Antibody designs against a tail assembly chaperone

The target is a tail assembly chaperone from Caudoviricetes.

Target sequence: MKITKVSALSGKTNEMDLDITEDRLLAWQNAADDDPNRFVQHAFPDLTDDEREFLITGVTQEEWDATFPPEEEDMDEADWVGR

Starting Fv, with heavy chain (HC) and light chain (LC) each numbered sequentially: VH: EVQLVQSGAEVKKPGASVKVSCKASGYPIRLRSIYWVRQAPGQGLEWIGEINPIQDLRNFNEKFKSRATLTVDTSTSTAYLELSSLRSEDTAVYYCARMAYKAYWGQGTLVTVSS VL: DIQMTQSPSSLSASVGDRVTITCKASQNINKNLAWFQQKPGKAPKGLIRSISTLESGVPSRFSGSGSGTDFTLTISSLQPEDFATYYCQQSYGLHITFGQGTKVEIK

Here is the predicted structure of the unmutated complex.
């Protein structure tokens, strides 16, 4: 189904087409504090980590990459220390 | 640019606690879960837990659940791992990370537990 | 917890070789499999997520494949900078687990 969320990064409305049902979405959103389905991993085992993050934050990979451009040569020794 | 910068090395005695900080810059820390992973000398990677600031949810490896505390201070853009009741087996490099879309790791914090 | 088992534990290869590392999960983890590279004294670095999605800035000689329980990281033409330890990681369940690592040494 098409999921629409306000991005926690930009405040803009983003959309993503996810292989989920409205019933599962509502069950996750309404899960009690002691319900394992409150965790996105339990509620949506078929989604990738990127898709799970969209459900939580509304941020897409495109928006992330535009805001935080990828570093070149990620394989060199200094890539873990930005300055 | 996105970076995670961790606090410096610590030397602790058995039974003490340690609090490792992880300062996020280049993005709002509330946007992504922060994962904590450790690596004992010469060993592989061991996941400790995660904190999701938006949902205010914490998820722990059962091995650490009774001794680990995860917090985030959004006003300082800093995540914290506190590990109590330290043992010599807790000697490791402790990493913070965020994983979605691209993995970013802190530089690591060596915690040495010795008598 | 889901156990992740890597093979081999170590290997030696020459520059230009095709290197294959396998990772087996103790149960179906769907697509929730990532690969990380770690050089001595450094933090791990993400290579691949969701089985086969190359992280930005990672050279195209790295690829991932597999499904369900059996996964493979391939380096098509080993370079001197690929001398490292490689870890698989599953995120299917609540409890994230890593493989034990595969050390790649240059002959």
């Amino acid at each position: 189904m098409k999921i629409t969320k306000v991005s926690a990064l930009s405040g803009k409305t983003n959309e993503m087409d996810l292989d989920i049902t409205e019933d599962r979405l509502l069950a996750w959103q309404n899960a009690a504090d002691d319900d394992p389905n409150r965790f996105v991993q339990h509620a949506f085992p078929d989604l990738t980590d990127d898709e799970r993050e969209f459900l939580i934050t509304g941020v897409t990979q495109e928006e992330w990459d535009a805001t935080f451009p990828p570093e070149e040569e990620d394989m060199d020794e200094a890539d873990w220390v930005g300055r | 640019e996105v970076q995670l910068v961790q606090s410096g090395a610590e030397v602790k005695k058995p039974g003490a606690s340690v609090k490792v900080s992880c300062k996020a810059s280049g993005y709002p820390i509330r946007l992504r879960s922060i994962y904590w992973v450790r690596q004992a000398p010469g060993q592989g990677l061991e996941w400790i837990g995660e904190i999701n600031p938006i949902q205010d949810l914490r998820n722990f490896n059962e091995k650490f659940k009774s001794r680990a505390t995860l917090t985030v201070d959004t006003s300082t853009s800093t995540a914290y791992l506190e590990l109590s009741s330290l043992r010599s087996e807790d000697t490791a490099v402790y990493y913070c990370a965020r994983m979605a879309y691209k993995a970013y790791w802190g530089q690591g914090t060596l915690v040495t537990v010795s008598s | 917890d889901i156990q992740m088992t890597q093979s081999p534990s170590s290997l030696s290869a020459s520059v230009g070789d095709r290197v294959t590392i396998t990772c087996k999960a103790s149960q179906n983890i769907n697509k929730n499999l990532a690969w990380f590279q770690q050089k001595p004294g450094k933090a791990p670095k993400g290579l691949i997520r969701s089985i086969s999605t190359l992280e930005s800035g990672v050279p195209s000689r790295f690829s991932g494949s597999g499904s369900g329980t059996d996964f493979t990281l391939t380096i098509s033409s080993l370079q001197p900078e690929d001398f490292a330890t490689y870890y698989c990681q599953q995120s299917y369940g609540l409890h994230i687990t890593f493989g034990q690592g595969t050390k790649v040494e240059i002959k």

Every structure and binding outcome here is a computed prediction, and none has been measured.

1. Tell me whether the HC R32L/LC S50L variant is predicted to gain or lose affinity. Neither; it stays about level with the template, the best design so far and for now the starting Fv. In CDR-H1, leucine keeps arginine's contacts with target E53 and W64 but gives up the salt bridge to E53. In CDR-L2, leucine rests against target T48, which serine only grazed. The changes may offset each other, or both may matter little. Neither is kept.

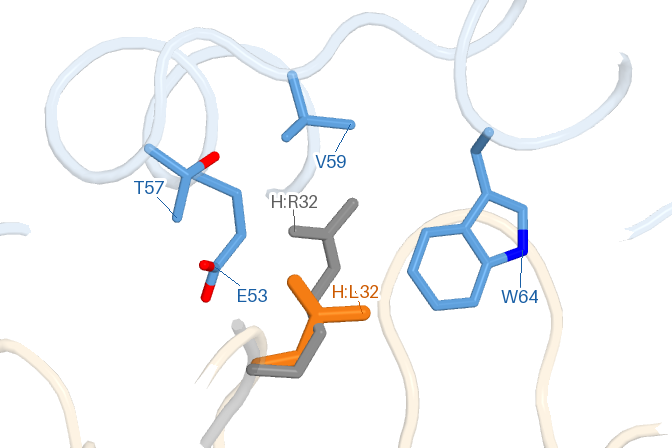
HC R32L near target E53, T57, V59 and W64, with the old side chain gray, the new one orange and target residues blue. These views use one predicted model apiece and draw its polar contacts as dashes; a bond that most other predictions lack is treated as absent in the text.

2. Explain what HC R58S does to predicted binding. It leaves binding essentially unchanged. Arginine and serine at this CDR-H2 position both only brush target F39, so the long, charged side chain probably contributes little. The template keeps R58.

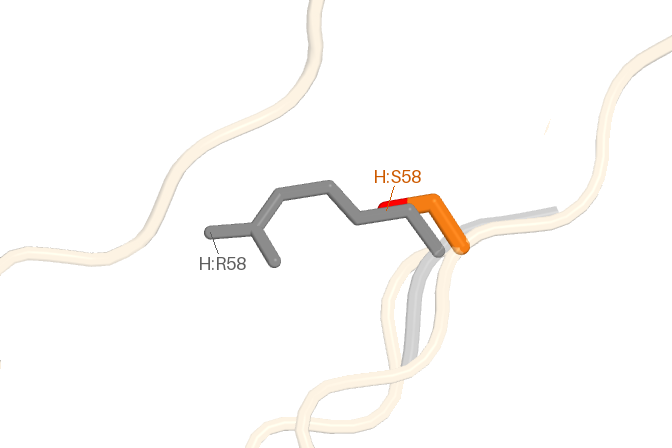
HC R58S, with no target residue near enough to be drawn.

3. Would HC Y101F/LC S56K be a step backward in predicted binding? No, more like standing still. In CDR-H3, phenylalanine loses tyrosine's hydrogen bond to the target V59 backbone. It retains the backbone bond to target D50 and the packing against D50, V59, T60, Q61 and W64, and adds E53. The CDR-L2 lysine reaches target D65 as well as P70. The tyrosine hydroxyl may be dispensable, though lysine could be masking its loss. Neither substitution is kept.

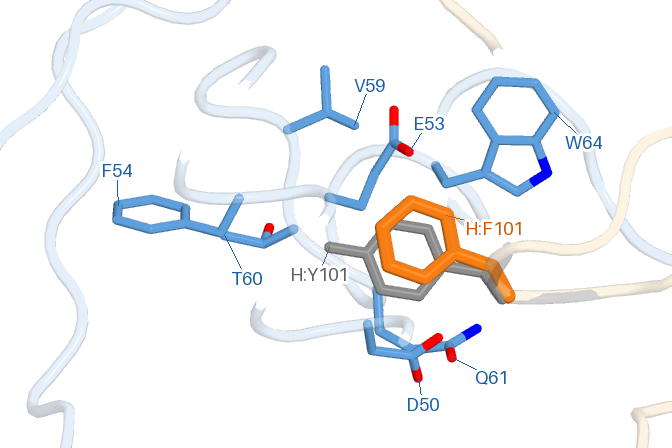
HC Y101F among target D50, E53, V59, T60, Q61 and W64.

4. Is the predicted effect of LC N30S on affinity positive, negative, or null? Positive. Asparagine in CDR-L1 hydrogen bonds to the backbone of target D46, whereas serine bonds to its side chain and sits against it. Nearby, LC N32 gains a bond to the target P45 backbone. A short hydroxyl side chain suits a carboxylate and may let the two loops settle together. This design becomes the template.

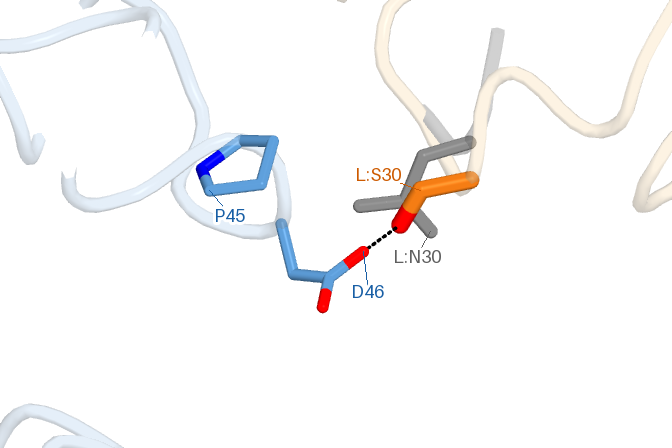
LC N30S beside target P45 and D46.

5. Determine whether LC L94S is expected to retain, exceed, or fall short of the template's binding. It falls short. The CDR-L3 leucine lies against target F39, Q41 and H42, while serine reaches only H42. The hydrogen bonds from HC R30 to the target A8 backbone and from LC S30 to target D46 also disappear. Serine is probably too small and polar to cover the F39 ring, so L94 stays.

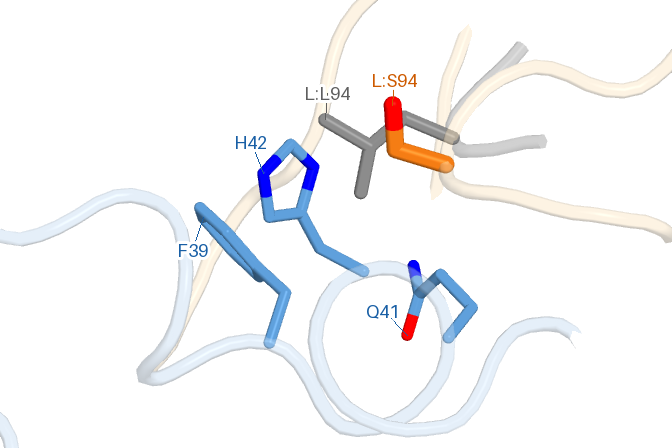
LC L94S with target F39, Q41 and H42.

6. Could HC I54F weaken the interaction with the target? Unlikely; it is predicted to strengthen it. Isoleucine in CDR-H2 touches only target I56, while phenylalanine spans A8, I56 and T57. HC L31 loses its own contact with target A8, but the broad ring seems to cover this largely nonpolar patch better. F54 joins the template.

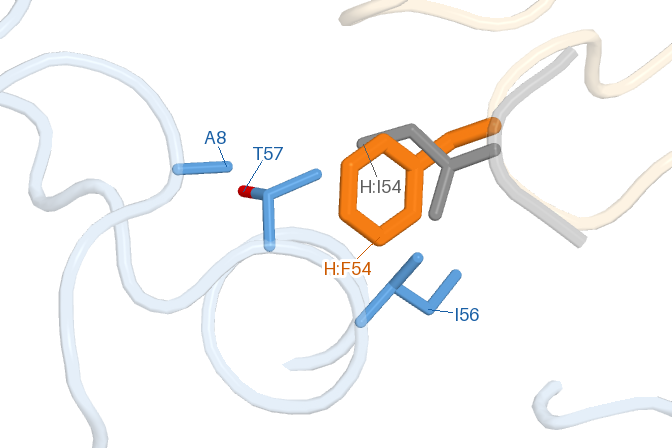
HC I54F next to target A8, I56 and T57.

7. Tell me whether the HC N52R variant gains or loses predicted affinity. It loses affinity. The CDR-H2 asparagine hardly reaches target I56, whereas arginine presses against it and forms a salt bridge with target E53. However, HC L57 loses contact with target R38, and LC S30 loses its bond to target D46. Fitting in the long side chain may disturb more than the new charge pair repays. N52 remains.

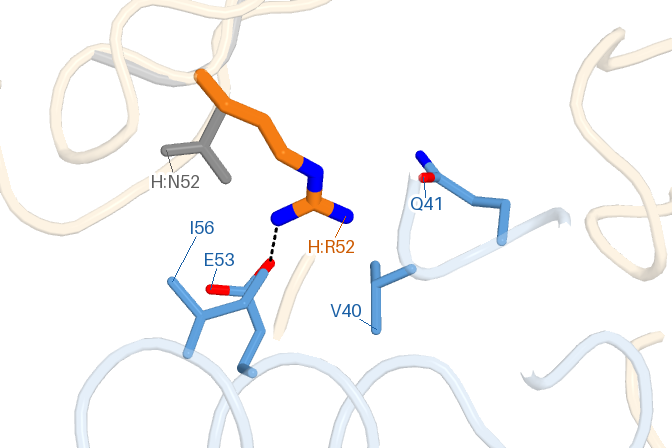
HC N52R near target V40, Q41, E53 and I56.

8. Explain what LC S30R is expected to do to binding. It impairs binding severely. Arginine stays against target D46 and replaces serine's hydrogen bond with a salt bridge. At target A8, HC L31 regains contact while HC R30 loses its backbone bond. These contacts do not readily explain so large a drop, but serine's advantage over both asparagine and arginine suggests that small size matters more here than complementary charge. S30 stays.

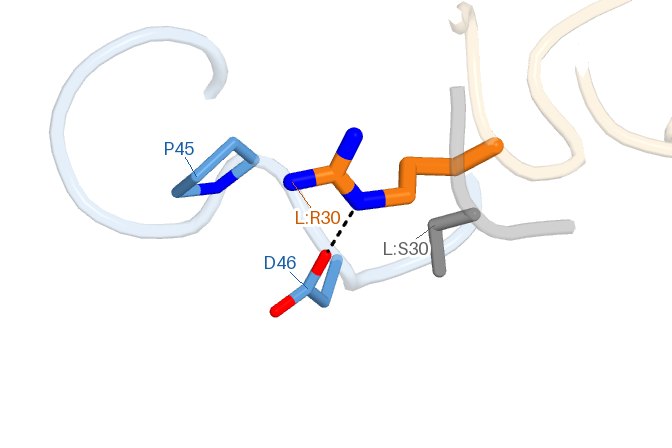
LC S30R beside target P45 and D46.

9. Would HC S33P set predicted binding back? No, it stays about where it was. The CDR-H1 serine has no lasting target contact, while proline meets target E53. Meanwhile, HC A100 loses contact with that glutamate, and HC E50 loses its hydrogen bond to target Q41. The gain and losses may cancel, and the template is unchanged.

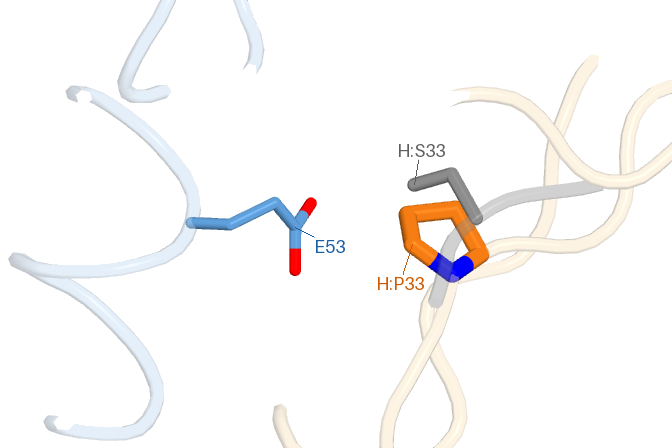
HC S33P with target E53.

10. Is the computed effect of LC K31Y on affinity positive, negative, or null? Strongly negative. The CDR-L1 lysine lies along target T48, but tyrosine finds no steady partner and the binding pose shifts. HC L57 leaves target F39, and HC Y101 loses its backbone bond to target D50 and its bond to the target V59 backbone. The large ring may fit poorly beside this acidic loop, unseating the heavy chain too. The substitution is dropped.

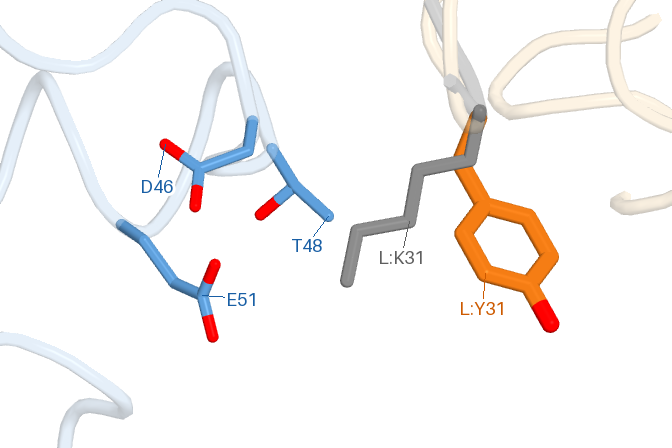
LC K31Y near target D46, T48 and E51.

11. Determine whether HC L31F retains, exceeds, or falls short of the template's predicted binding. It roughly retains it. Leucine in CDR-H1 contacts target L9 and W64, and phenylalanine adds A8 and T57, while HC R30 loses its bond to the target A8 backbone. HC F54 already covers both added residues, which may be why a second ring brings no clear benefit. L31 stays.

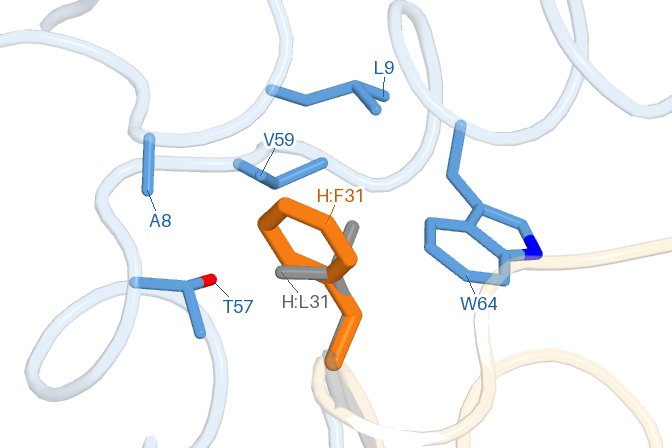
HC L31F among target A8, L9, T57, V59 and W64.

12. Could HC A100N/LC K31H weaken the interaction? Unlikely; the prediction is for stronger binding. In CDR-H3, asparagine hydrogen bonds to target E53, which alanine simply touched. In CDR-L1, histidine trades lysine's contact with target T48 for a bond to the L47 backbone. LC N32 gains a bond to target R52, HC L57 reaches target D33, and LC L94 reaches target P36. Lost are the bonds from HC E50 to target Q41 and from HC Y101 to target D50 and V59. Compact hydrogen-bonding side chains appear to suit these polar sites, but neither substitution can be credited alone. Both enter the template.

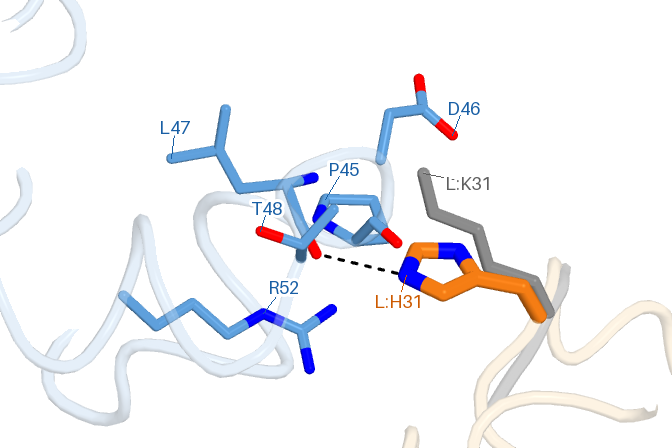
LC K31H with target P45, D46, L47, T48 and R52, the old binder laid onto the new pose.

13. Tell me whether LC N32F is modelled to gain or lose affinity. It loses affinity. The CDR-L1 asparagine hydrogen bonds to the target P45 backbone and to R52. Phenylalanine lies against both residues, but its ring cannot supply those bonds. HC Y101 gains contact with target D49 and bonds to the D49 backbone and to D50, apparently without making up the loss. N32 is retained.

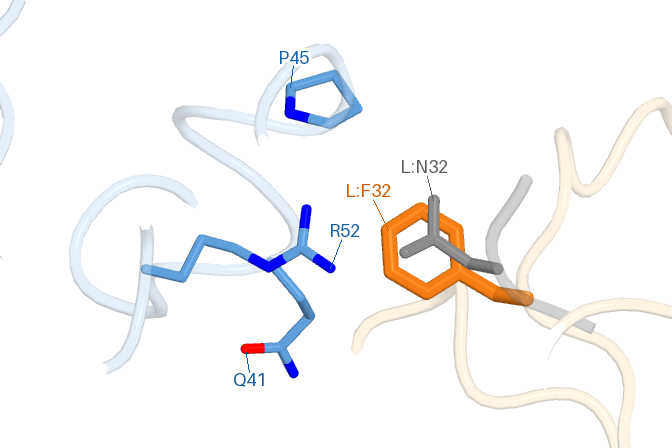
LC N32F near target Q41, P45 and R52.

14. Explain what HC G26R does to computed binding. It makes little difference. Glycine and arginine at this CDR-H1 position both only skim target F68, so the added charge seems to find no partner. The template keeps G26.

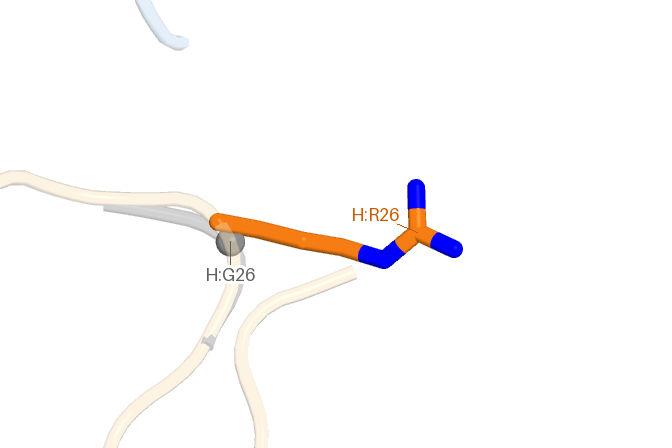
HC G26R, with the old binder laid onto the new pose and no target residue close enough to draw.

15. Would HC Q55N/HC L57D be a step backward? Yes, predicted binding worsens sharply. In CDR-H2, shortening glutamine to asparagine all but removes a contact with target I56. Aspartate forms a salt bridge with target R38 but gives up leucine's packing across D33, R38 and F39. HC N100 also loses its bond to target E53. Lost surface coverage is a plausible cause, though each substitution's share is unknown. Neither is kept.

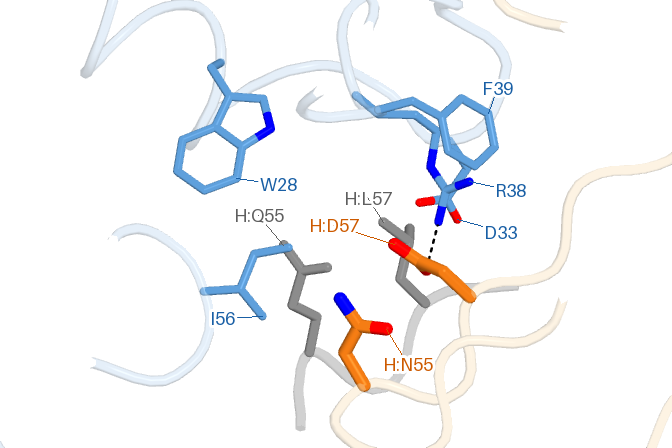
HC L57D and HC Q55N with target W28, D33, R38, F39 and I56.

16. Is the predicted effect of HC R30G/LC Y92L positive, negative, or null? About null. Glycine in CDR-H1 gives up arginine's bond to the target A8 backbone and makes no stable contact. In CDR-L3, leucine rests on target P45 as tyrosine did. The pair suggests that neither the A8 bond nor an aromatic ring at P45 is essential. The template stands.

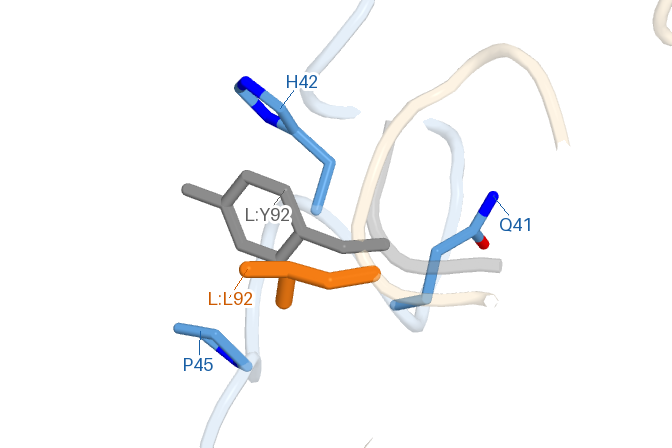
LC Y92L near target Q41, H42 and P45.

17. Determine whether LC L94I is expected to retain, exceed, or fall short of the template's binding. It retains it. Isoleucine preserves leucine's contacts with target P36 and F39 and adds H42. Together with the loss seen for serine, this suggests that the position needs nonpolar bulk more than a particular branching pattern. L94 remains.

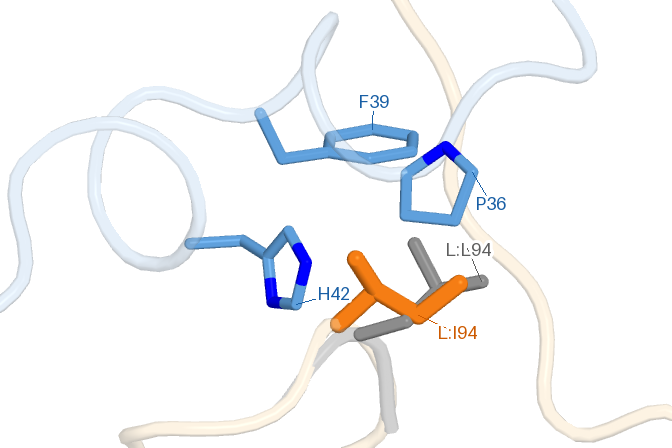
LC L94I with target P36, F39 and H42.

The best overall is design 12, which carries HC I54F/HC A100N/LC N30S/LC K31H. It is predicted to bind far better than the starting Fv, with a confidently modelled interface.

Final sequence: VH: EVQLVQSGAEVKKPGASVKVSCKASGYPIRLRSIYWVRQAPGQGLEWIGEINPFQDLRNFNEKFKSRATLTVDTSTSTAYLELSSLRSEDTAVYYCARMNYKAYWGQGTLVTVSS VL: DIQMTQSPSSLSASVGDRVTITCKASQNISHNLAWFQQKPGKAPKGLIRSISTLESGVPSRFSGSGSGTDFTLTISSLQPEDFATYYCQQSYGLHITFGQGTKVEIK

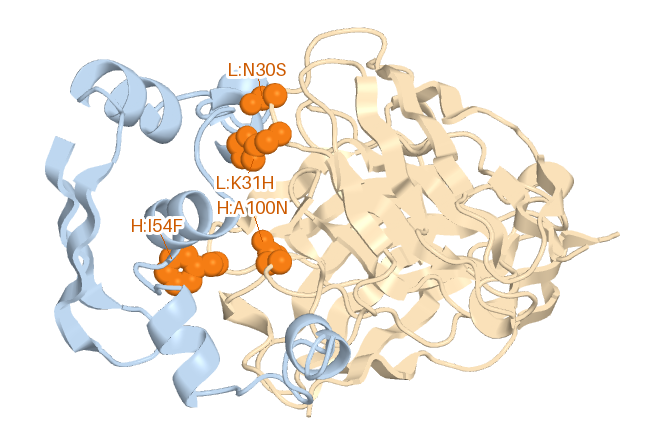
The whole final complex, with the target pale blue, the binder pale orange and side chains that differ from the start as orange spheres.

Along the target's P45 to L47 loop and at R52, the predictions favor compact hydrogen-bonding side chains: serine at LC 30 and asparagine at LC 32. They also favor histidine at LC 31 together with asparagine at HC 100, which bonds to target E53.

Elsewhere they favor nonpolar coverage: phenylalanine at HC 54 over target A8, I56 and T57, leucine or isoleucine at LC 94 against target P36 and F39, and probably leucine at HC 57 across target D33, R38 and F39. HC Y27, L31 and R32 surround target W64, with R32 also paired to E53. HC 26, 33 and 58 appear tolerant of the changes tried.

The predictions argue against tyrosine at LC 31, phenylalanine at LC 32 and serine at LC 94. They also caution against adding charge simply because an opposite charge lies nearby: the designs with arginine at HC 52, arginine at LC 30 or aspartate at HC 57 (alongside HC Q55N) each form a new salt bridge, yet each is predicted to bind more weakly.